# Designing a minibinder against a YceI-like protein

The target is a lipid/polyisoprenoid-binding YceI-like domain-containing protein from Pedobacter sp. KBW06.

Target sequence: MSMTKSNCYSGNFLHSTGILMYAAIAIGCNQSNNTSQPPPALTSKNLYVVYDSVKVHWTAFKTTSKIAVKGTFTNIELKGIKDGQSLKQVLNGSFFTISVSNIFSNNEIRDLRLKTIFFGAMKNPEVISGTLHYKNDIPYLYLKINGIAKEVPLETSFKNNRLKLKASIQLLDFNAVKALAALNAVCFEQHKGADGISKIWDEVEVVGTVLFSDKRQIHN

Starting binder: SFEDLSKEEQYHVLRGEQKELIDDIVSIEAMLVNPGNLSEAEIARLKKKLPELQEELAITEEMIPAVQ

All structures and binding effects here are computed predictions, and none has been checked by experiment.

## Contacts on both binder helices

What happens when the starting binder, our first baseline, takes E20->D, M31->F, L46->V and K49->R together? On its first helix, E20 touches target Q190 and M31 meets target L112 and I117; on its second, L46 and K49 touch target L112 and I109, respectively. Predicted affinity is lower, and the variant has no reliable placement on the target. Resizing the hydrophobic side chains may spoil their fit, but no single replacement can be blamed.

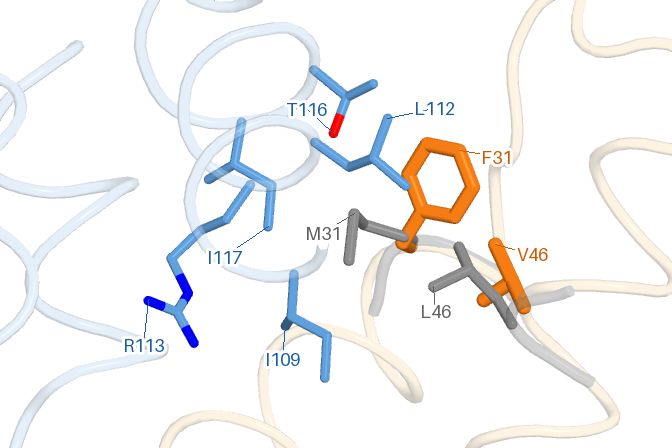
Binder M31->F and L46->V near target L112 and I117, with old side chains gray, new ones orange and target residues blue. The close-ups each come from a single predicted structure, whose polar contacts are dashed; a bond that most other predictions lack is treated as absent in the text.

Does binder D23 need its charge? D23->N alters a first-helix residue that lies against target V186, C187, E189 and Q190 and hydrogen-bonds to the backbone of target F188, E189 and Q190. The replacement is predicted to be harmless but brings no gain, so the baseline stays. The binder shifts, and N23 keeps contact with target C187 and a hydrogen bond to Q190. The backbone bonds vanish, and the contacts do not explain why that costs so little.

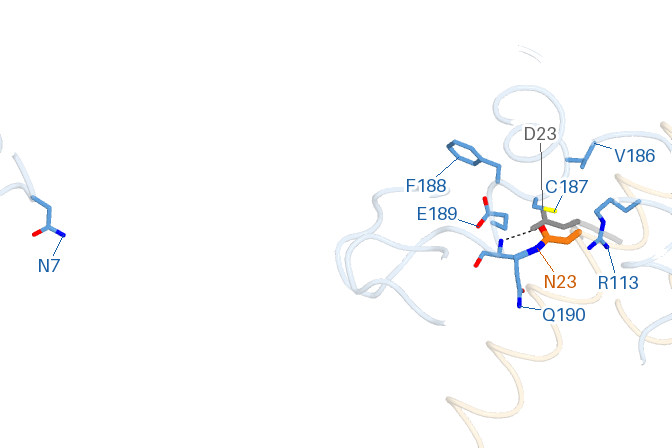
Binder D23->N beside target V186 through Q190.

Can the first helix accept the polar replacements I22->E and A30->N? Binder I22 rests on target E189, while A30 grazes target I117 and V186. The pair is predicted to be harmful, leaving no dependable bound structure. Glutamate may repel target E189, or asparagine may suit its hydrophobic neighbors poorly.

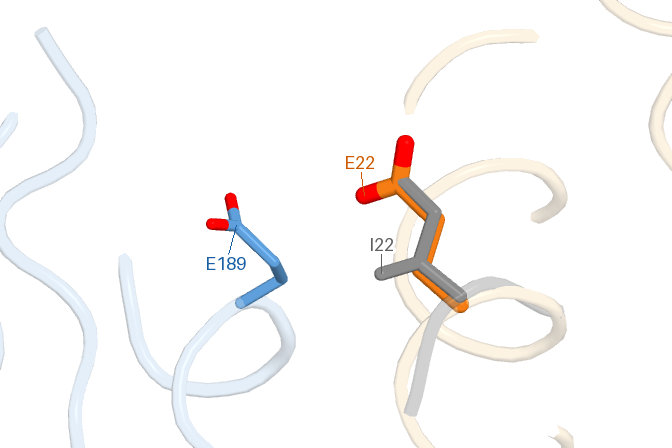
Binder I22->E next to target E189.

What does K19->A do, trimming a first-helix lysine that leans on target E189? Predicted affinity is much higher, and this variant becomes the baseline. Binder A19 still touches target E189, while binder N37 loses contact with target K115. These contacts do not explain the gain, though alanine may help by favoring a helix and having less flexibility to lose on binding.

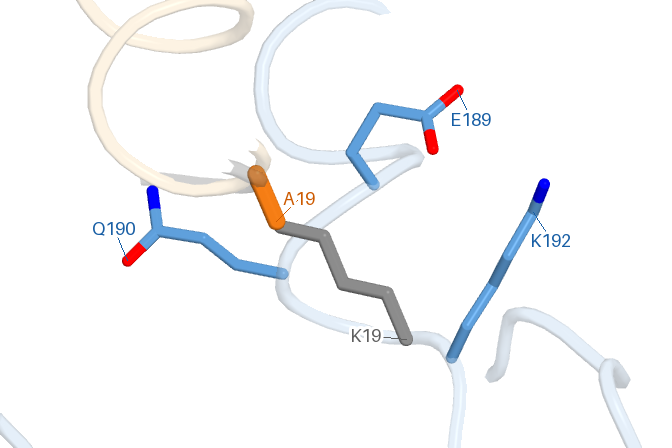
Binder K19->A near target E189, Q190 and K192.

How does D23->N fare with A19 in place? Here binder D23 hydrogen-bonds to target Q190 and to the backbone of target E189 and Q190. This time the replacement is predicted to be harmful. Binder N23 touches target C187 and Q190 without any hydrogen bond, and binder S27 loses its bond to the backbone of target V186. Losing the Q190 bond that asparagine kept earlier may account for the difference.

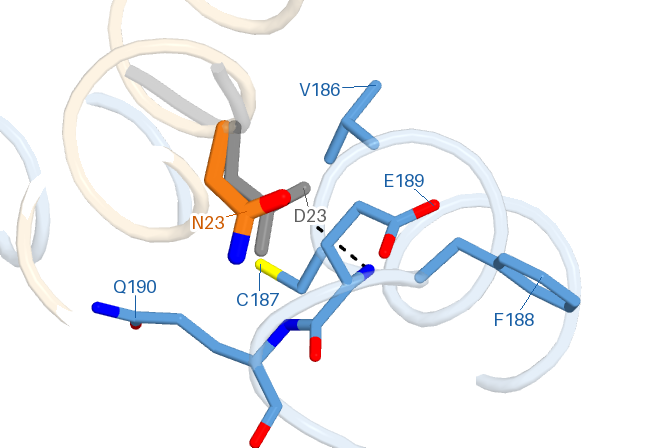
Binder D23->N with target C187, E189 and Q190.

## Around target R113, V186 and Q190

Could methionine serve at the next position, through D24->M? Binder D24 touches target I109 and forms a salt bridge with target R113. Predicted affinity is far lower, and the binder's placement becomes uncertain. Methionine could suit the isoleucine but cannot pair with arginine's charge, which suggests that the salt bridge matters.

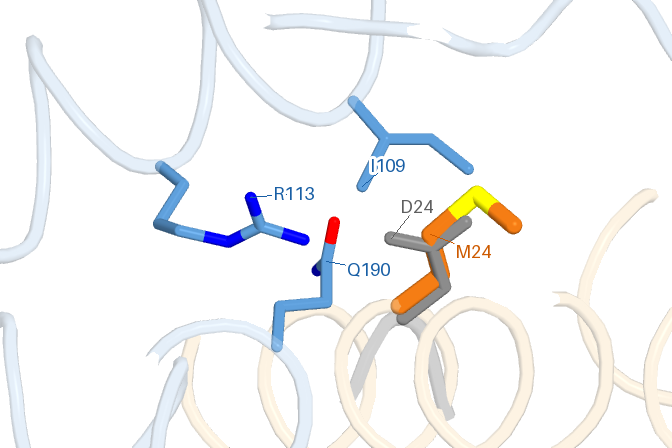
Binder D24->M among target I109, R113 and Q190.

What about combining D23->G, V26->I, A30->V and K49->R? Binder D23 bonds to target E189 and Q190, V26 touches target V186, A30 skims target I117 and V186, and K49 now only brushes target I109. The combination is predicted to be helpful, and all four replacements enter the baseline.

Binder V30 sits against target I117 and V186, I26 keeps its contact, and G23 and R49 make only glancing ones. The bonds from D23 disappear, while binder E20 gains a backbone hydrogen bond with target Q190. Fuller hydrophobic packing may outweigh the loss, although no replacement is tested alone.

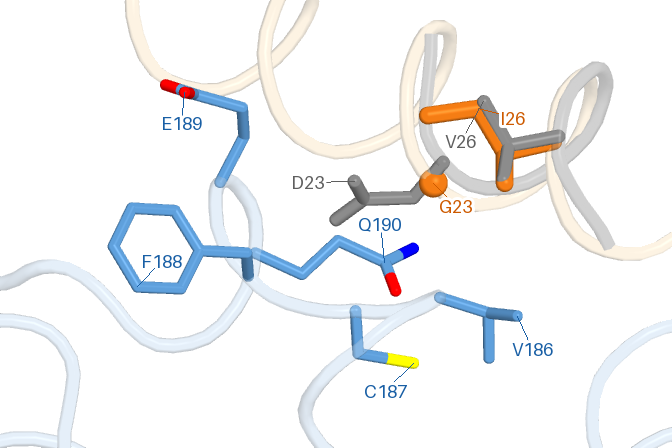
Binder D23->G and V26->I beside target V186 through Q190.

What follows from E20->Y with R45->N? Binder E20 now forms a salt bridge with target K62 and hydrogen bonds with Q190, while R45, on the second helix, pairs with target E108. The variant is predicted to be very harmful and yields no trustworthy complex. Removing a charged partner from each helix is a plausible cause, though their shares are unknown.

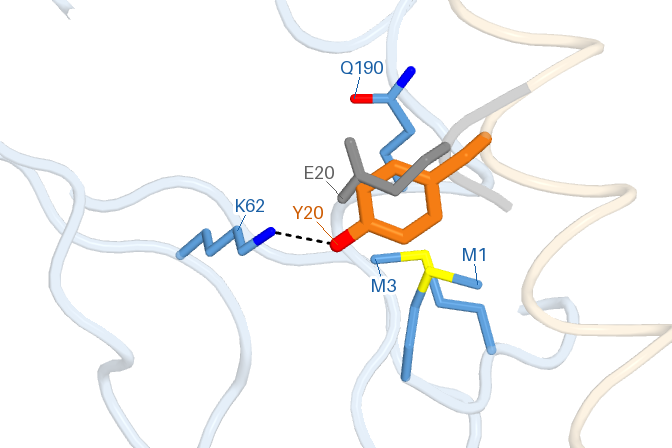
Binder E20->Y near target K62 and Q190.

Does the charge at binder position 49 matter? R49->Q neutralizes a side chain that only just reaches target I109. Predicted affinity is essentially unchanged, and R49 stays. Glutamine merely brushes target E108 and I109, so this position probably contributes little.

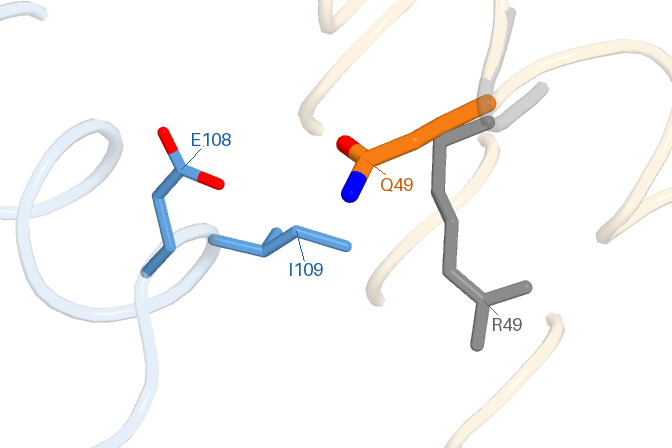
Binder R49->Q near target E108 and I109.

Can serines stand in for two acids, through D24->S and E42->S? Binder D24 contacts target I109, pairs with R113 and now bonds to Q190; E42, on the second helix, touches target L112 and pairs with K115. Predicted affinity is much lower, with no well-defined binding arrangement. Serine is short and neutral, so it probably cannot make up for either salt bridge.

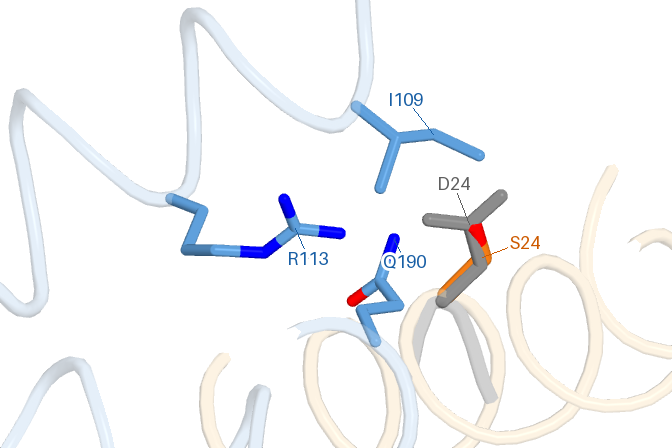
Binder D24->S with target I109, R113 and Q190.

How does an aromatic ring do in S27->F? Binder S27, on the first helix, lies against target R113 and hydrogen-bonds to it. The replacement is predicted to be strongly harmful, and the binder cannot be placed reliably. Phenylalanine lacks the hydroxyl and is probably too bulky here.

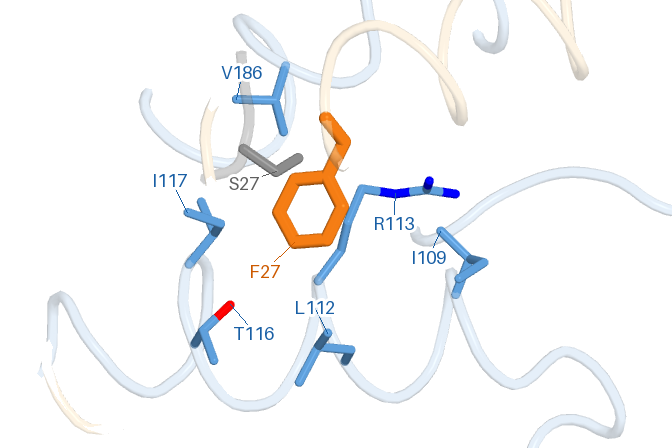
Binder S27->F amid target I109, R113, I117 and V186.

What if S27->E puts an acid beside target R113, the serine's partner, along with N37->H? Binder N37 lies in the loop between the helices, lightly touching target K115 and T116. Predicted affinity is far lower, and no convincing complex emerges. Despite its complementary charge, glutamate may crowd the site as phenylalanine might, though the histidine could also contribute.

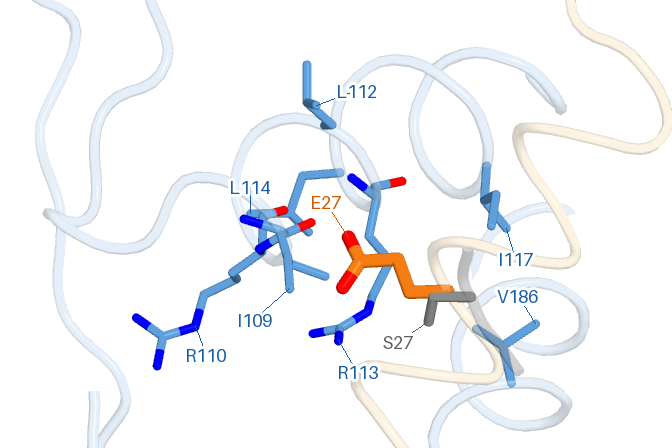
Binder S27->E near target I109, R113 and V186.

How do two lysines, A19->K and E20->K, affect the first helix? Binder A19 touches target E189, and E20 engages target K62 and Q190. Together they are predicted to be very harmful, leaving the binding geometry unresolved. The variant undoes the helpful alanine replacement and probably turns attraction to target K62 into repulsion.

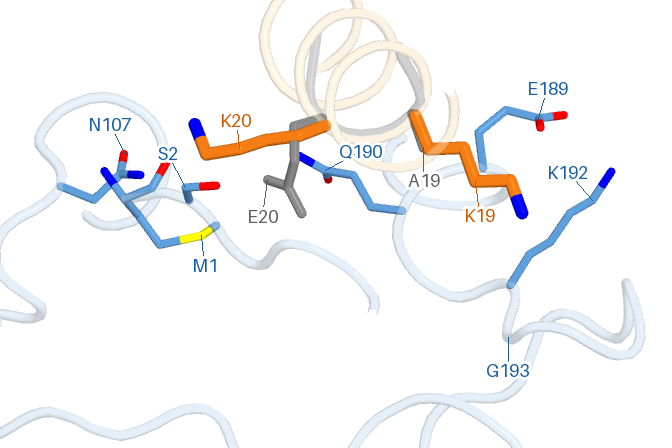
Binder A19->K and E20->K near target E189, Q190 and K192.

## The binder loop and the edges of the interface

What comes of E17->K, L38->Y, E42->F and L53->Q? In the binder, E17 has no lasting target contact, loop residue L38 rests on target L112 and T116, E42 meets target L112 and K115, and L53 grazes target I109. Predicted affinity is much lower, with no secure placement. Two aromatic rings may crowd target L112, and phenylalanine cannot keep the salt bridge to K115, but the four effects cannot be separated.

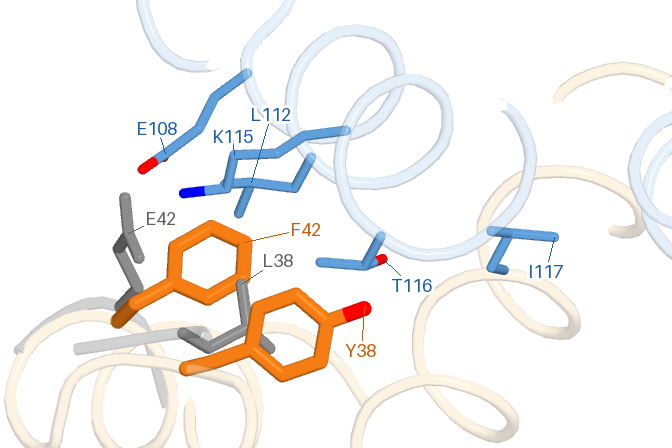
Binder L38->Y and E42->F around target L112, K115 and T116.

Does A41->S make a difference at a second-helix position without a persistent target contact? It is predicted to be harmless, with no advantage, so the baseline keeps alanine. Serine finds no steady partner either, which probably explains the tolerance.

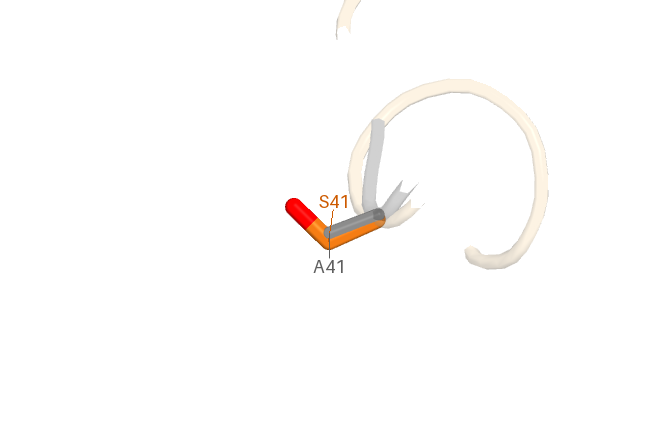
Binder A41->S, with no target residue close enough to be drawn.

What happens when I28->V and E42->D each remove one carbon? Binder I28, on the first helix, touches target I109, while E42 lies on target L112 and pairs with K115. The variant is predicted to be harmful. Both packing contacts survive, but D42 loses the salt bridge and sits near the like charge of target E108. That may outweigh the new contacts of binder N37 with target E126 and binder L53 with target I109.

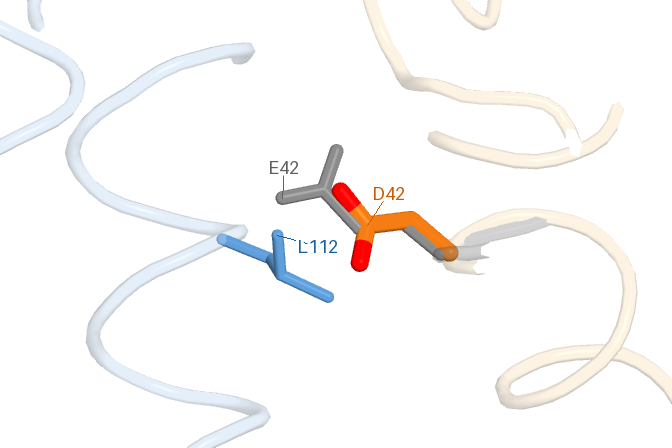
Binder E42->D beside target L112.

What is the effect of H12->D with N37->S? Binder H12, on the first helix, has no stable target contact, and N37 skims target K115 and T116. Predicted affinity is higher, and both replacements join the baseline. Binder D12 still lacks a partner and S37 makes the same light contacts, so the interface offers no clear explanation.

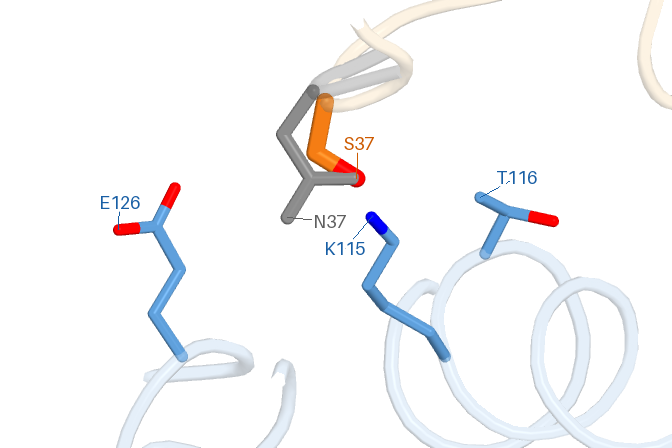
Binder N37->S near target K115, T116 and E126.

## The whole interface

The best design carries H12->D, K19->A, D23->G, V26->I, A30->V, N37->S and K49->R. Its interface is modeled with confidence, and its predicted affinity is far higher than the starting binder's.

Final binder: SFEDLSKEEQYDVLRGEQAELIGDIISIEVMLVNPGSLSEAEIARLKKRLPELQEELAITEEMIPAVQ

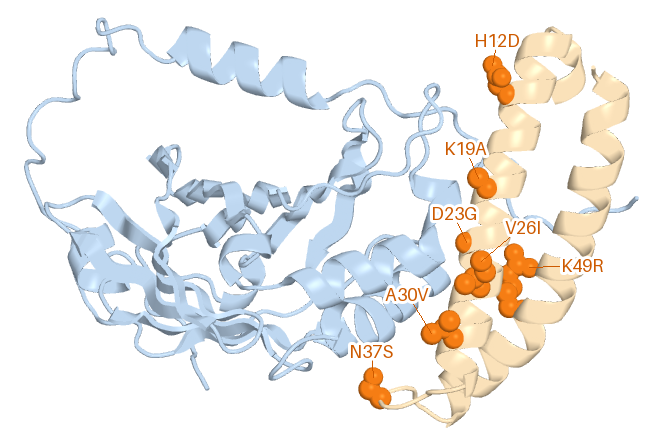
The final complex, with the target pale blue, the binder pale orange and side chains that differ from the start as orange spheres.

The predictions favor a hydrophobic binder face bordered by matched charges. Binder I26, I28, V30, M31, L38 and L46 cover target I109, L112, I117 and V186 with nonaromatic side chains. Around them, binder E20, D24, E42 and R45 pair with target K62, R113, K115 and E108, respectively. The acid at binder position 24 has the most direct support, and position 42 seems to need glutamate's reach.

Small side chains are favored at two binder positions: alanine at 19, beside target E189, and serine at 27, bonded to target R113. Glycine works at binder position 23 alongside its companion replacements, while positions 41 and 49 allow some freedom. The predictions argue against removing or reversing the paired charges, enlarging binder S27 and, less certainly, adding aromatic bulk around target L112 or polar side chains at binder positions 22 and 30.